Interviewer: The target is a blue (type 1) copper domain-containing protein from Burkholderiales: MAALCAGLALAGGPASAQQAPSGTQLAEHVVTIEGMQFMPATLTVKRGDKVTWINKDLVPHTATAVSKAFDSGVIASGASWTYTVREEGSSAYVCLFHPTMQGTLIAQ

The starting binder is a nanobody: DVQLVESGGGLVQPGGSLRLSCAASGFISLANLLSWFRQAPGKEREFIGAIVTPFNKPYYAVSEKGRFTISRDNSKNTLYLQMNSLRPEDTAVYYCAAETGDPWNLDADPDDYWGQGTLVTVSS

Computed backbone of the complex, before any changes:
């Protein structure tokens, strides 16, 4: 009894990892405002990403870049504000009502 | 109402130094962010640096490369910009600005105030 094993048809391996498109990378990040703090206080993002500040405090806040590169205006209790990152570099920001509340947005 | 008046601009040679002043009047105690900007002809307004009050914590644009210093004299309600090692590309109108925020009046949006500017010309 001669069993001829047919040669292995090579099934394609797992689909080749596809390179992510190199043009636009859309990630979304969240900064929680709670207990008079920006959490995280320092956030690293890329230009074109979106950052959403969510106010979980009972009082209003702002996310206002010291350079004026962005300014949420008033973010009411329970509200949120979304910014699409336009500039590279480090941007310090504060709450204009509570300037001891400080954060940093680092765009690479 | 806050009013801001810049002074100290003028003509200076390359490599020179100049100190700008911004005299503030009105309800300046509500100003939580005090800043300097500049605008060269044909260019967008450029951030130089700021002080966050009441702690007077300074922030600087990375591009200033340590040549500029912002300070404040609380007793005279005056913001200063010390500029050293000046170059022709520093030629611009320099503005001070103040942003207010009152944690005791949450119905009022923060206000944004600007001076009229002072011209600095750096030329041989």
């Amino acid at each position: 009894m001669a069993a001829l094993c047919a040669g292995l048809a090579l099934a394609g391996g797992p689909a080749s990892a596809q390179q992510a498109p190199s043009g636009t990378q859309l990630a979304e990040h969240v900064v929680t405002i709670e207990g008079m703090q920006f959490m995280p206080a320092t956030l690293t993002v890329k230009r074109g990403d979106k950052v959403t500040w969510i106010n979980k405090d009972l009082v209003p806040h702002t996310a206002t870049a010291v350079s004026k590169a962005f300014d949420s205006g008033v973010i009411a209790s329970g509200a949120s504000w979304t910014y699409t990152v336009r500039e590279e570099g480090s941007s310090a920001y504060v709450c204009l009502f509570h300037p001891t509340m400080q954060g940093t947005l680092i765009a690479q | 109402d806050v009013q801001l008046v810049e002074s100290g601009g003028g003509l200076v040679q390359p490599g020179g130094s100049l100190r700008l002043s911004c005299a503030a009047s009105g309800f300046i105690s509500l100003a939580n962010l005090l800043s300097w900007f500049r605008q060269a002809p044909g260019k967008e307004r450029e951030f130089i640096g700021a002080i966050v009050t009441p702690f007077n914590k300074p922030y600087y644009a990375v591009s200033e490369k340590g040549r500029f210093t912002i300070s404040r004299d609380n007793s005279k309600n005056t913001l200063y910009l010390q500029m050293n090692s000046l170059r022709p590309e520093d030629t611009a109108v320099y503005y001070c600005a103040a942003e207010t925020g009152d944690p005791w009046n949450l119905d009022a949006d923060p206000d944004d105030y600007w001076g009229q500017g002072t011209l600095v010309t750096v030329s041989s």

Where do they meet?

Designer: Mostly on target loops. Binder CDR1 and CDR2 cover target V66, V94, L96, P99 and Q102, while CDR3 reaches target L96, F97 and K68, near D71. The framework also meets target V66, S67 and K68. Numbering is sequential along each chain. All structures and outcomes here are computed predictions, not measurements.

Interviewer: The first step swaps G101L and P110I in the binder. G101 grazes target L96 and F97, and P110 rests against both. Verdict?

Designer: Predicted to be strongly detrimental, so the start remains our baseline, the best design so far. The variant cannot be placed reliably, leaving no contacts to explain why.

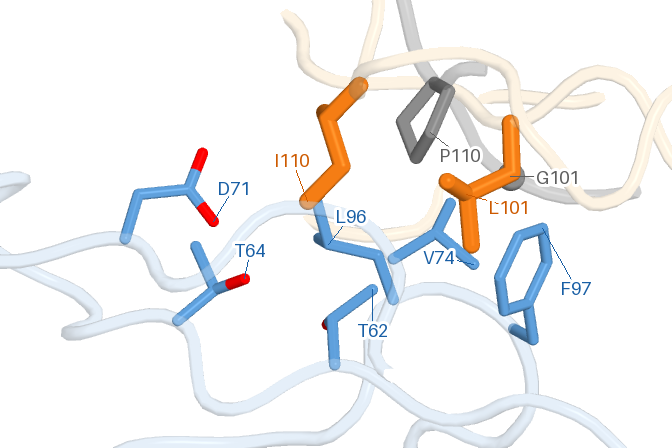
P110I and G101L laid onto the earlier pose near target L96 and F97, with old side chains gray, new ones orange and target residues blue. Here and below, any dashes link polar atoms that lie close in one sampled model; only those that persist from model to model count as bonds in the text.

Interviewer: Next come T100V, D102R and A108L. Binder T100 brushes target L96, and the other two brush target F97. Will the binder engage more strongly?

Designer: No, far less strongly in the prediction. No dependable pose emerges, so the cause is unclear.

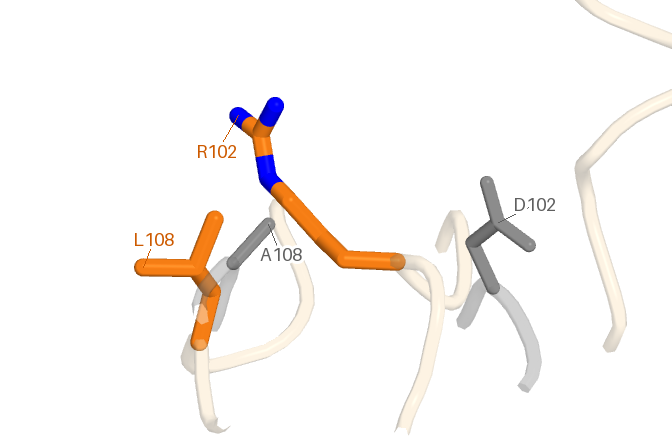
A108L and D102R, with no target residue close enough to draw.

Interviewer: Now T53V, E99K and G101L. T53 skims target P99, and G101 target L96 and F97. E99 touches target L96 and forms a salt bridge with target K68, but lies near the like-charged target D71. Is the hold reduced?

Designer: No, the modelled hold becomes firmer, and all three swaps enter the baseline. K99 forms a salt bridge with target D71 and touches target T64 and L96. L101 settles against target L96 and F97, while V53 stays marginal. Turning repulsion into attraction and covering a hydrophobic patch could both help, though neither is isolated.

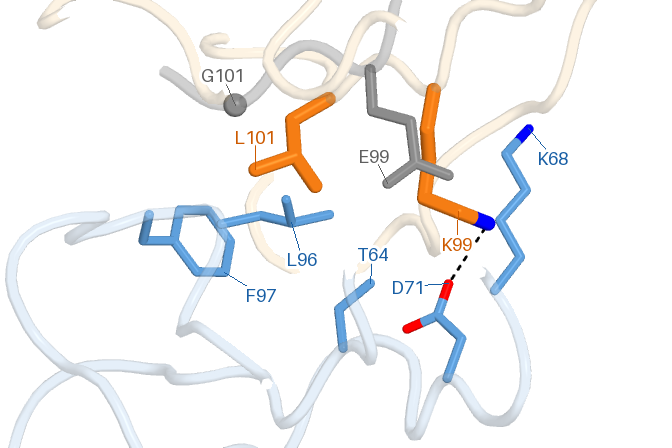
E99K and G101L with target K68, D71, L96 and F97.

Interviewer: Take P103L, A108Y and D109R. P103 has no lasting contact, A108 grazes target V74, and D109 touches target G73 and hydrogen-bonds to the target V74 backbone. Is this favourable?

Designer: No, it is predicted to be very unfavourable. R109 loses contact, P110 leaves target L96, and L103 and Y108 only skim the surface. Reversing a charge while removing a proline may disturb CDR3.

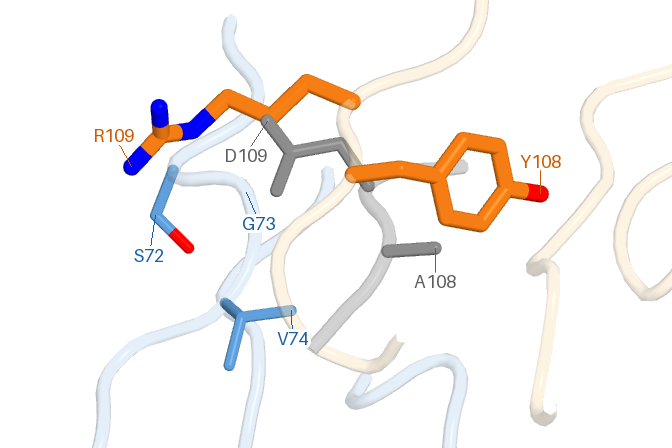
A108Y and D109R near target G73 and V74, with the old binder laid onto the new pose.

Interviewer: How does A108Y with P110I change affinity? A108 lightly contacts target V74, and P110 sits against target G73 and L96.

Designer: It probably lowers it, by the prediction. Y108 reaches target V74 and F97, and I110 keeps proline's partners. But K99 fits less closely against target D71, and L106 leaves target F97, so the added bulk may displace neighbours.

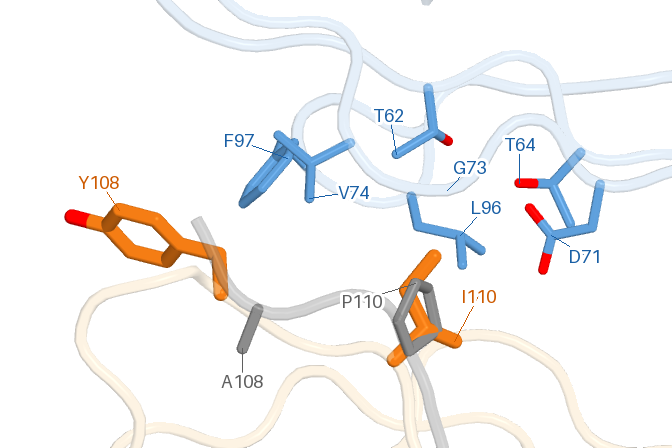
P110I and A108Y with target G73, V74, L96 and F97.

Interviewer: Consider K57Y, Y59M and L101Y. K57 brushes target Q102, Y59 hydrogen-bonds to it and covers target V66 and A92, and L101 covers target L96 and F97. Stronger or weaker?

Designer: Much weaker, as modelled. Y57 has no stable partner, M59 touches target V66, V94 and Q102, and Y101 adds target T62. Binder N32 and D109 lose their hydrogen bonds to the target backbone, suggesting a wider shift in fit.

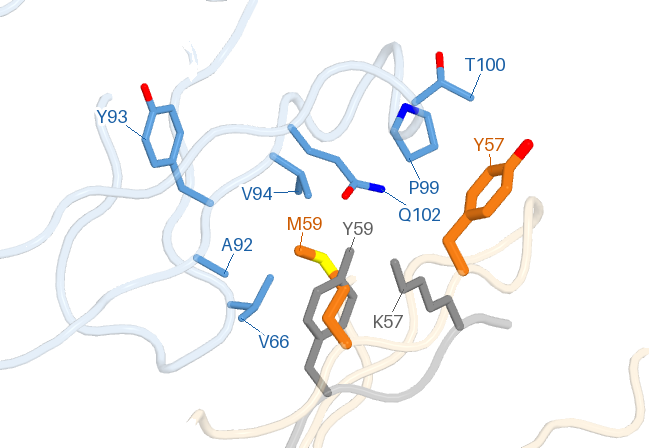
Y59M and K57Y with target V66, A92, V94 and Q102.

Interviewer: Verdict on N32G and P110I? N32 lies against target L96 and hydrogen-bonds to its backbone, while P110 meets target G73 and L96.

Designer: Detrimental in the prediction. I110 adds target T62, but G32 hardly reaches target L96, and D109 loses its backbone bond too. Glycine lacks asparagine's hydrogen-bonding amide side chain, which plausibly contributes.

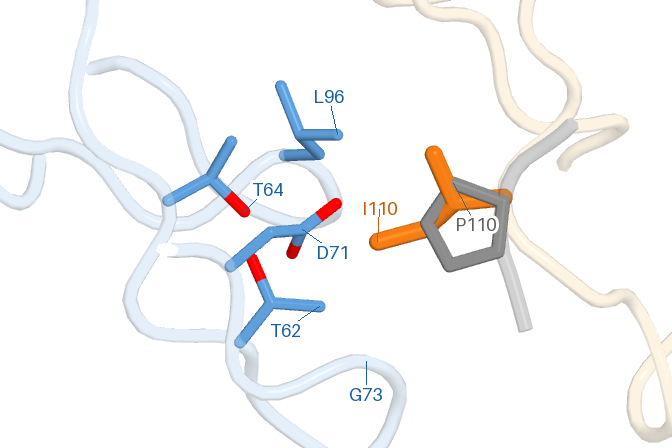
P110I with target T62, G73 and L96.

Interviewer: Then L101Y, L106I and D112Y. L101 contacts target L96 and F97, L106 contacts target F97, and D112 forms a salt bridge with target K68. Will engagement be stronger?

Designer: No, it is expected to be weaker. Y101 keeps the same partners, I106 merely grazes target V74, and Y112 touches target K68 without pairing charges. Losing either the salt bridge or the hydrophobic contact could account for it.

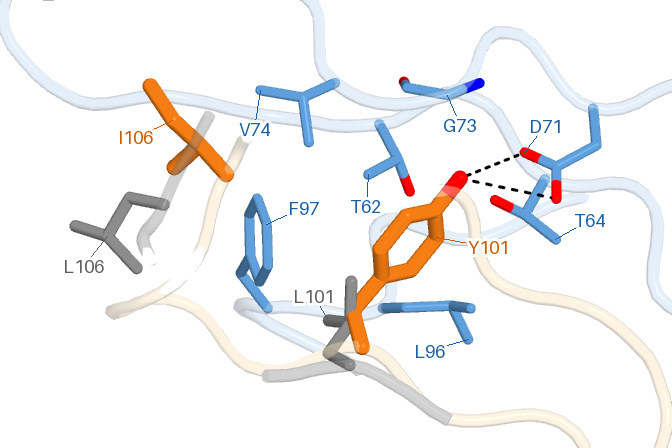
L101Y and L106I with target V74, L96 and F97.

Interviewer: This step has F55L, Y59H and D109G. F55 rests on target P99. Y59 touches target V66 and A92, D109 touches target G73, and they hydrogen-bond to target Q102 and V74 respectively. Does the hold suffer?

Designer: No, the predicted hold is about the same, and the baseline stays. L55 contacts target P99 and T100, H59 retains only target V66, and G109 skims target V74. Those hydrogen bonds seem dispensable, unless the swaps offset one another.

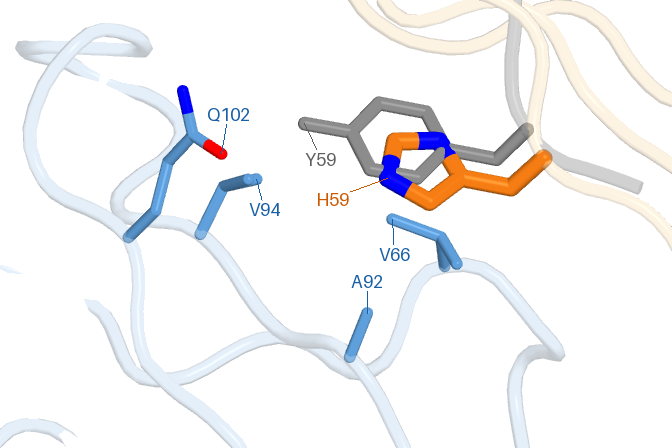
Y59H with target V66, A92 and Q102.

Interviewer: Are L33I, Y59R and D112P favourable? L33 touches target V66, Y59 meets target V66, A92 and Q102, and D112 pairs with target K68.

Designer: No, they are computed to be highly unfavourable, with no trustworthy pose to inspect. Proline removes the charge and restricts the backbone, but blaming it is conjecture.

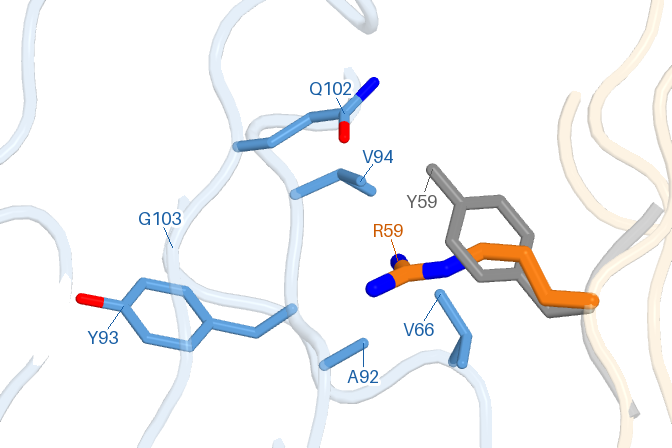
Y59R laid onto the earlier pose near target V66, A92 and Q102.

Interviewer: How does affinity respond to L33I with P58T? L33 leans on target V66, and P58 has no regular partner.

Designer: Predicted affinity rises, and both swaps join the baseline. I33 now lies against target L96, T58 stays out of contact, and D109 eases off target G73. Isoleucine's branching may suit this hydrophobic surface, or replacing proline may relax CDR2.

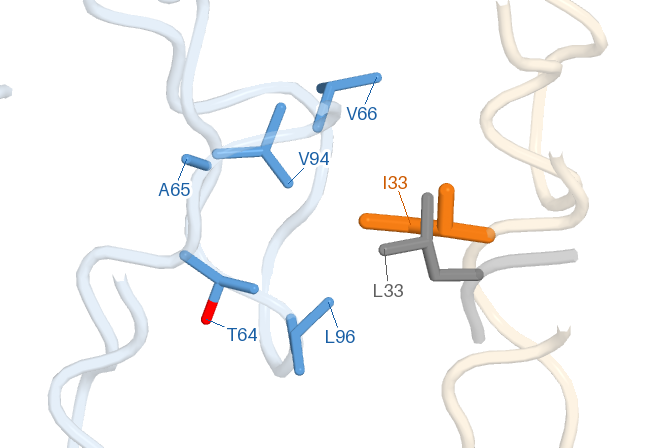
L33I with target V66, V94 and L96.

Interviewer: Now P54A, A108Y and P110I. P54 touches target P99, A108 grazes target V74, and P110 meets target G73 and L96. Stronger or weaker?

Designer: Far weaker in the model. A54 and I110 keep those partners, and Y108 reaches target F97. However, L106 loses target P60 and F97, and D109 loses its backbone bond. Here tyrosine may compete with L106 for space.

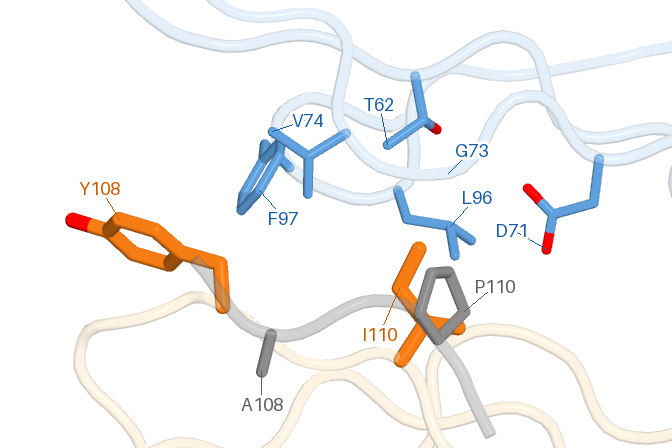
P110I and A108Y with target G73, V74, L96 and F97.

Interviewer: And the verdict on just A108Y and P110I, from those same baseline contacts?

Designer: Predicted to be detrimental, though less severely. Y108 again meets target F97 and I110 adds target T62, while L106 loses the same partners and K99 leaves target L96. This pair seems to crowd CDR3 even with P54 intact.

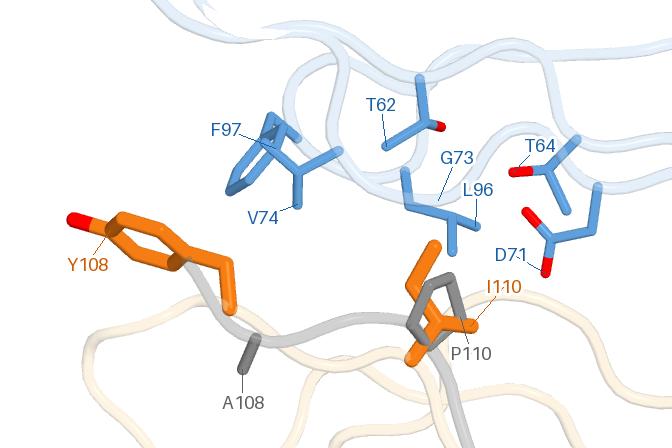
P110I and A108Y near target T62, L96 and F97, with the old binder laid onto the new pose.

Interviewer: Next are N105G, D107R and A108Y. N105 and D107 make no sustained contact, and A108 brushes target V74. Will the binder engage more strongly?

Designer: Yes, more strongly as predicted, and this becomes the baseline. Y108 hydrogen-bonds to target D71 and lies across target G73, V74 and L96. G105 makes no stable contact, and R107 skims target F97. Tyrosine offers a hydroxyl for the acid and a ring for the nonpolar surface. Since it also appears in losing variants, its neighbours probably determine whether it fits.

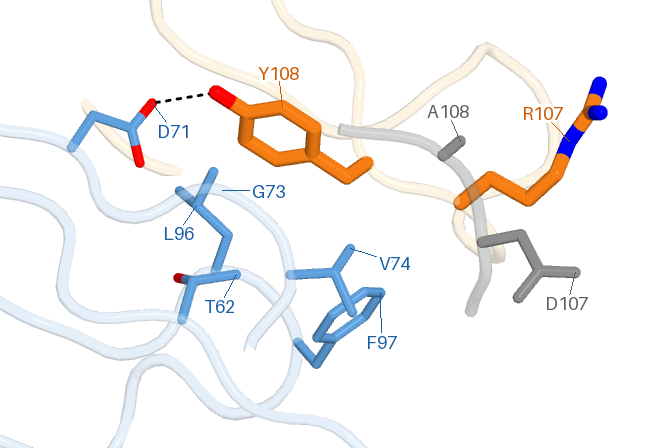
A108Y and D107R near target D71, V74, L96 and F97, with the old binder laid onto the new pose.

Interviewer: Do L34M and P110I reduce the hold? Neither old residue consistently touches the target in this baseline.

Designer: Yes, the predicted hold is greatly reduced. M34 stays out of contact, I110 meets target G73 and L96, and Y108 loses target D71. Isoleucine may intrude on the surface that tyrosine uses.

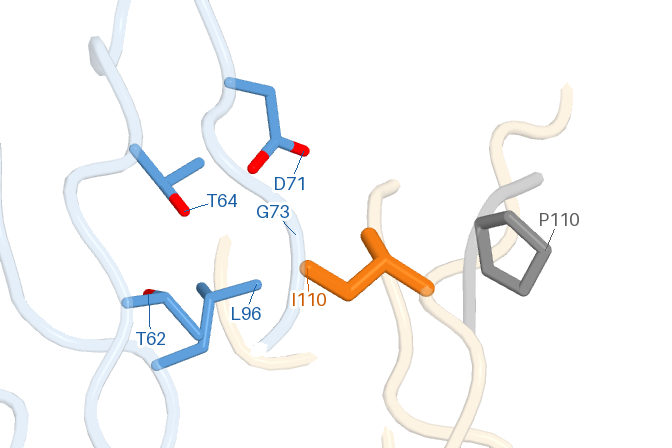
P110I with target D71, G73 and L96.

Interviewer: Is N32A with P110I favourable? N32 bonds to the target L96 backbone and touches target L96 and P99, while P110 has no firm contact.

Designer: No, very unfavourable by the prediction. A32 only grazes target L96. I110 gains target T62, G73 and L96, but Y108 again loses its bond to target D71. The new nonpolar contacts apparently fail to compensate.

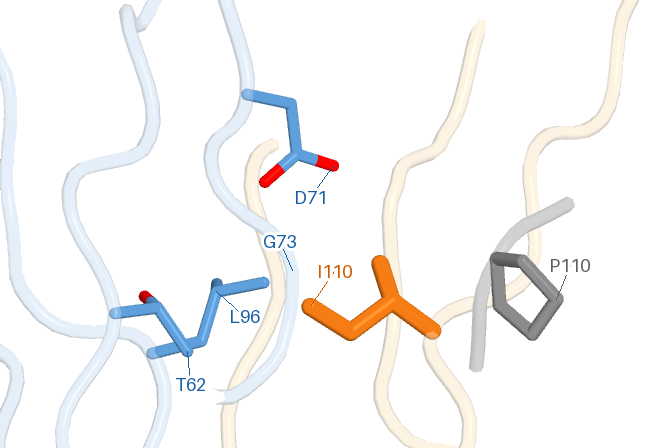
P110I with target T62, D71, G73 and L96.

Interviewer: How do N32A, F55T and P110I change affinity? N32 and P110 start as before, and F55 covers target P99 and T100.

Designer: They are expected to lower it sharply. A32 loses the backbone bond, T55 keeps only target P99, and I110 touches target L96 as Y108 leaves target D71 and G73. Several losses probably combine.

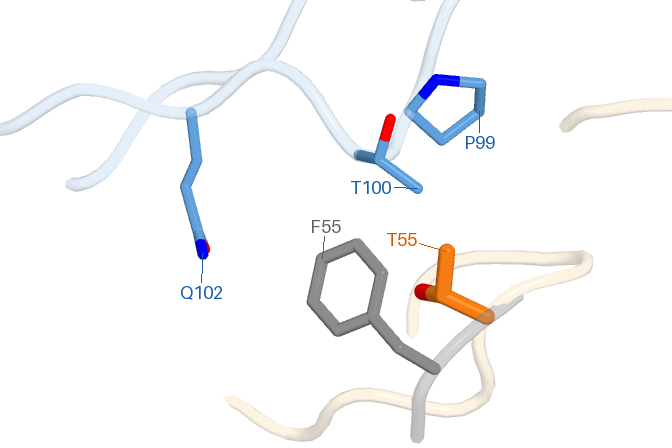
F55T with target P99, T100 and Q102.

Interviewer: Take N32A and W104V. N32 has its bond to target L96, and W104 has no persistent partner. Stronger or weaker?

Designer: Much weaker, as computed. A32 scarcely reaches target L96, V104 remains out of contact, and P54 leaves target P99. This points again to the asparagine, although tryptophan might support the loop's shape.

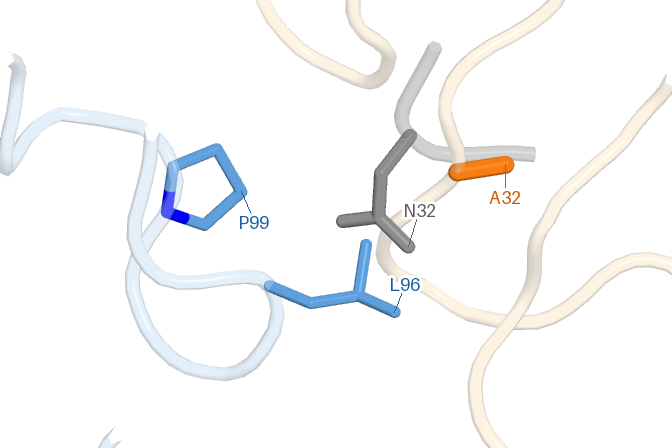
N32A with target L96 and P99.

Interviewer: Which design is best overall?

Designer: The one carrying L33I, T53V, P58T, E99K, G101L, N105G, D107R and A108Y. It is predicted to bind far better than the start, with moderate confidence in its interface: DVQLVESGGGLVQPGGSLRLSCAASGFISLANILSWFRQAPGKEREFIGAIVVPFNKTYYAVSEKGRFTISRDNSKNTLYLQMNSLRPEDTAVYYCAAKTLDPWGLRYDPDDYWGQGTLVTVSS

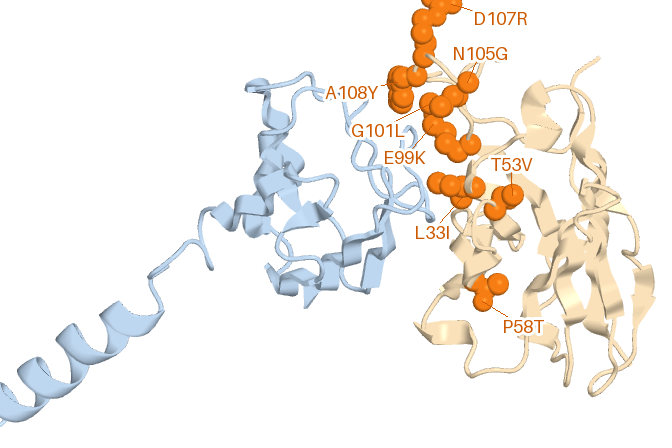
The whole final complex, with the target pale blue, the binder pale orange and side chains that differ from the start as orange spheres.

Interviewer: What does this target want from a binder?

Designer: The predictions favour hydrophobic cover with well-placed polar partners. Binder I33 and L101 together cover target V66, V94, L96 and F97. N32 supplies an amide for the target L96 backbone. Positive K99 and the Y108 hydroxyl meet target D71, while acidic D112 pairs with target K68, flanked by binder F37 and W114. F55 and Y59 extend the interface, with leucine and histidine tolerated there in one combination.

They disfavour combinations that shrink N32, remove the charge at D112 or put isoleucine at binder position 110, even when new contacts appear. No swap is tested alone, so each of these preferences is an inference from grouped changes.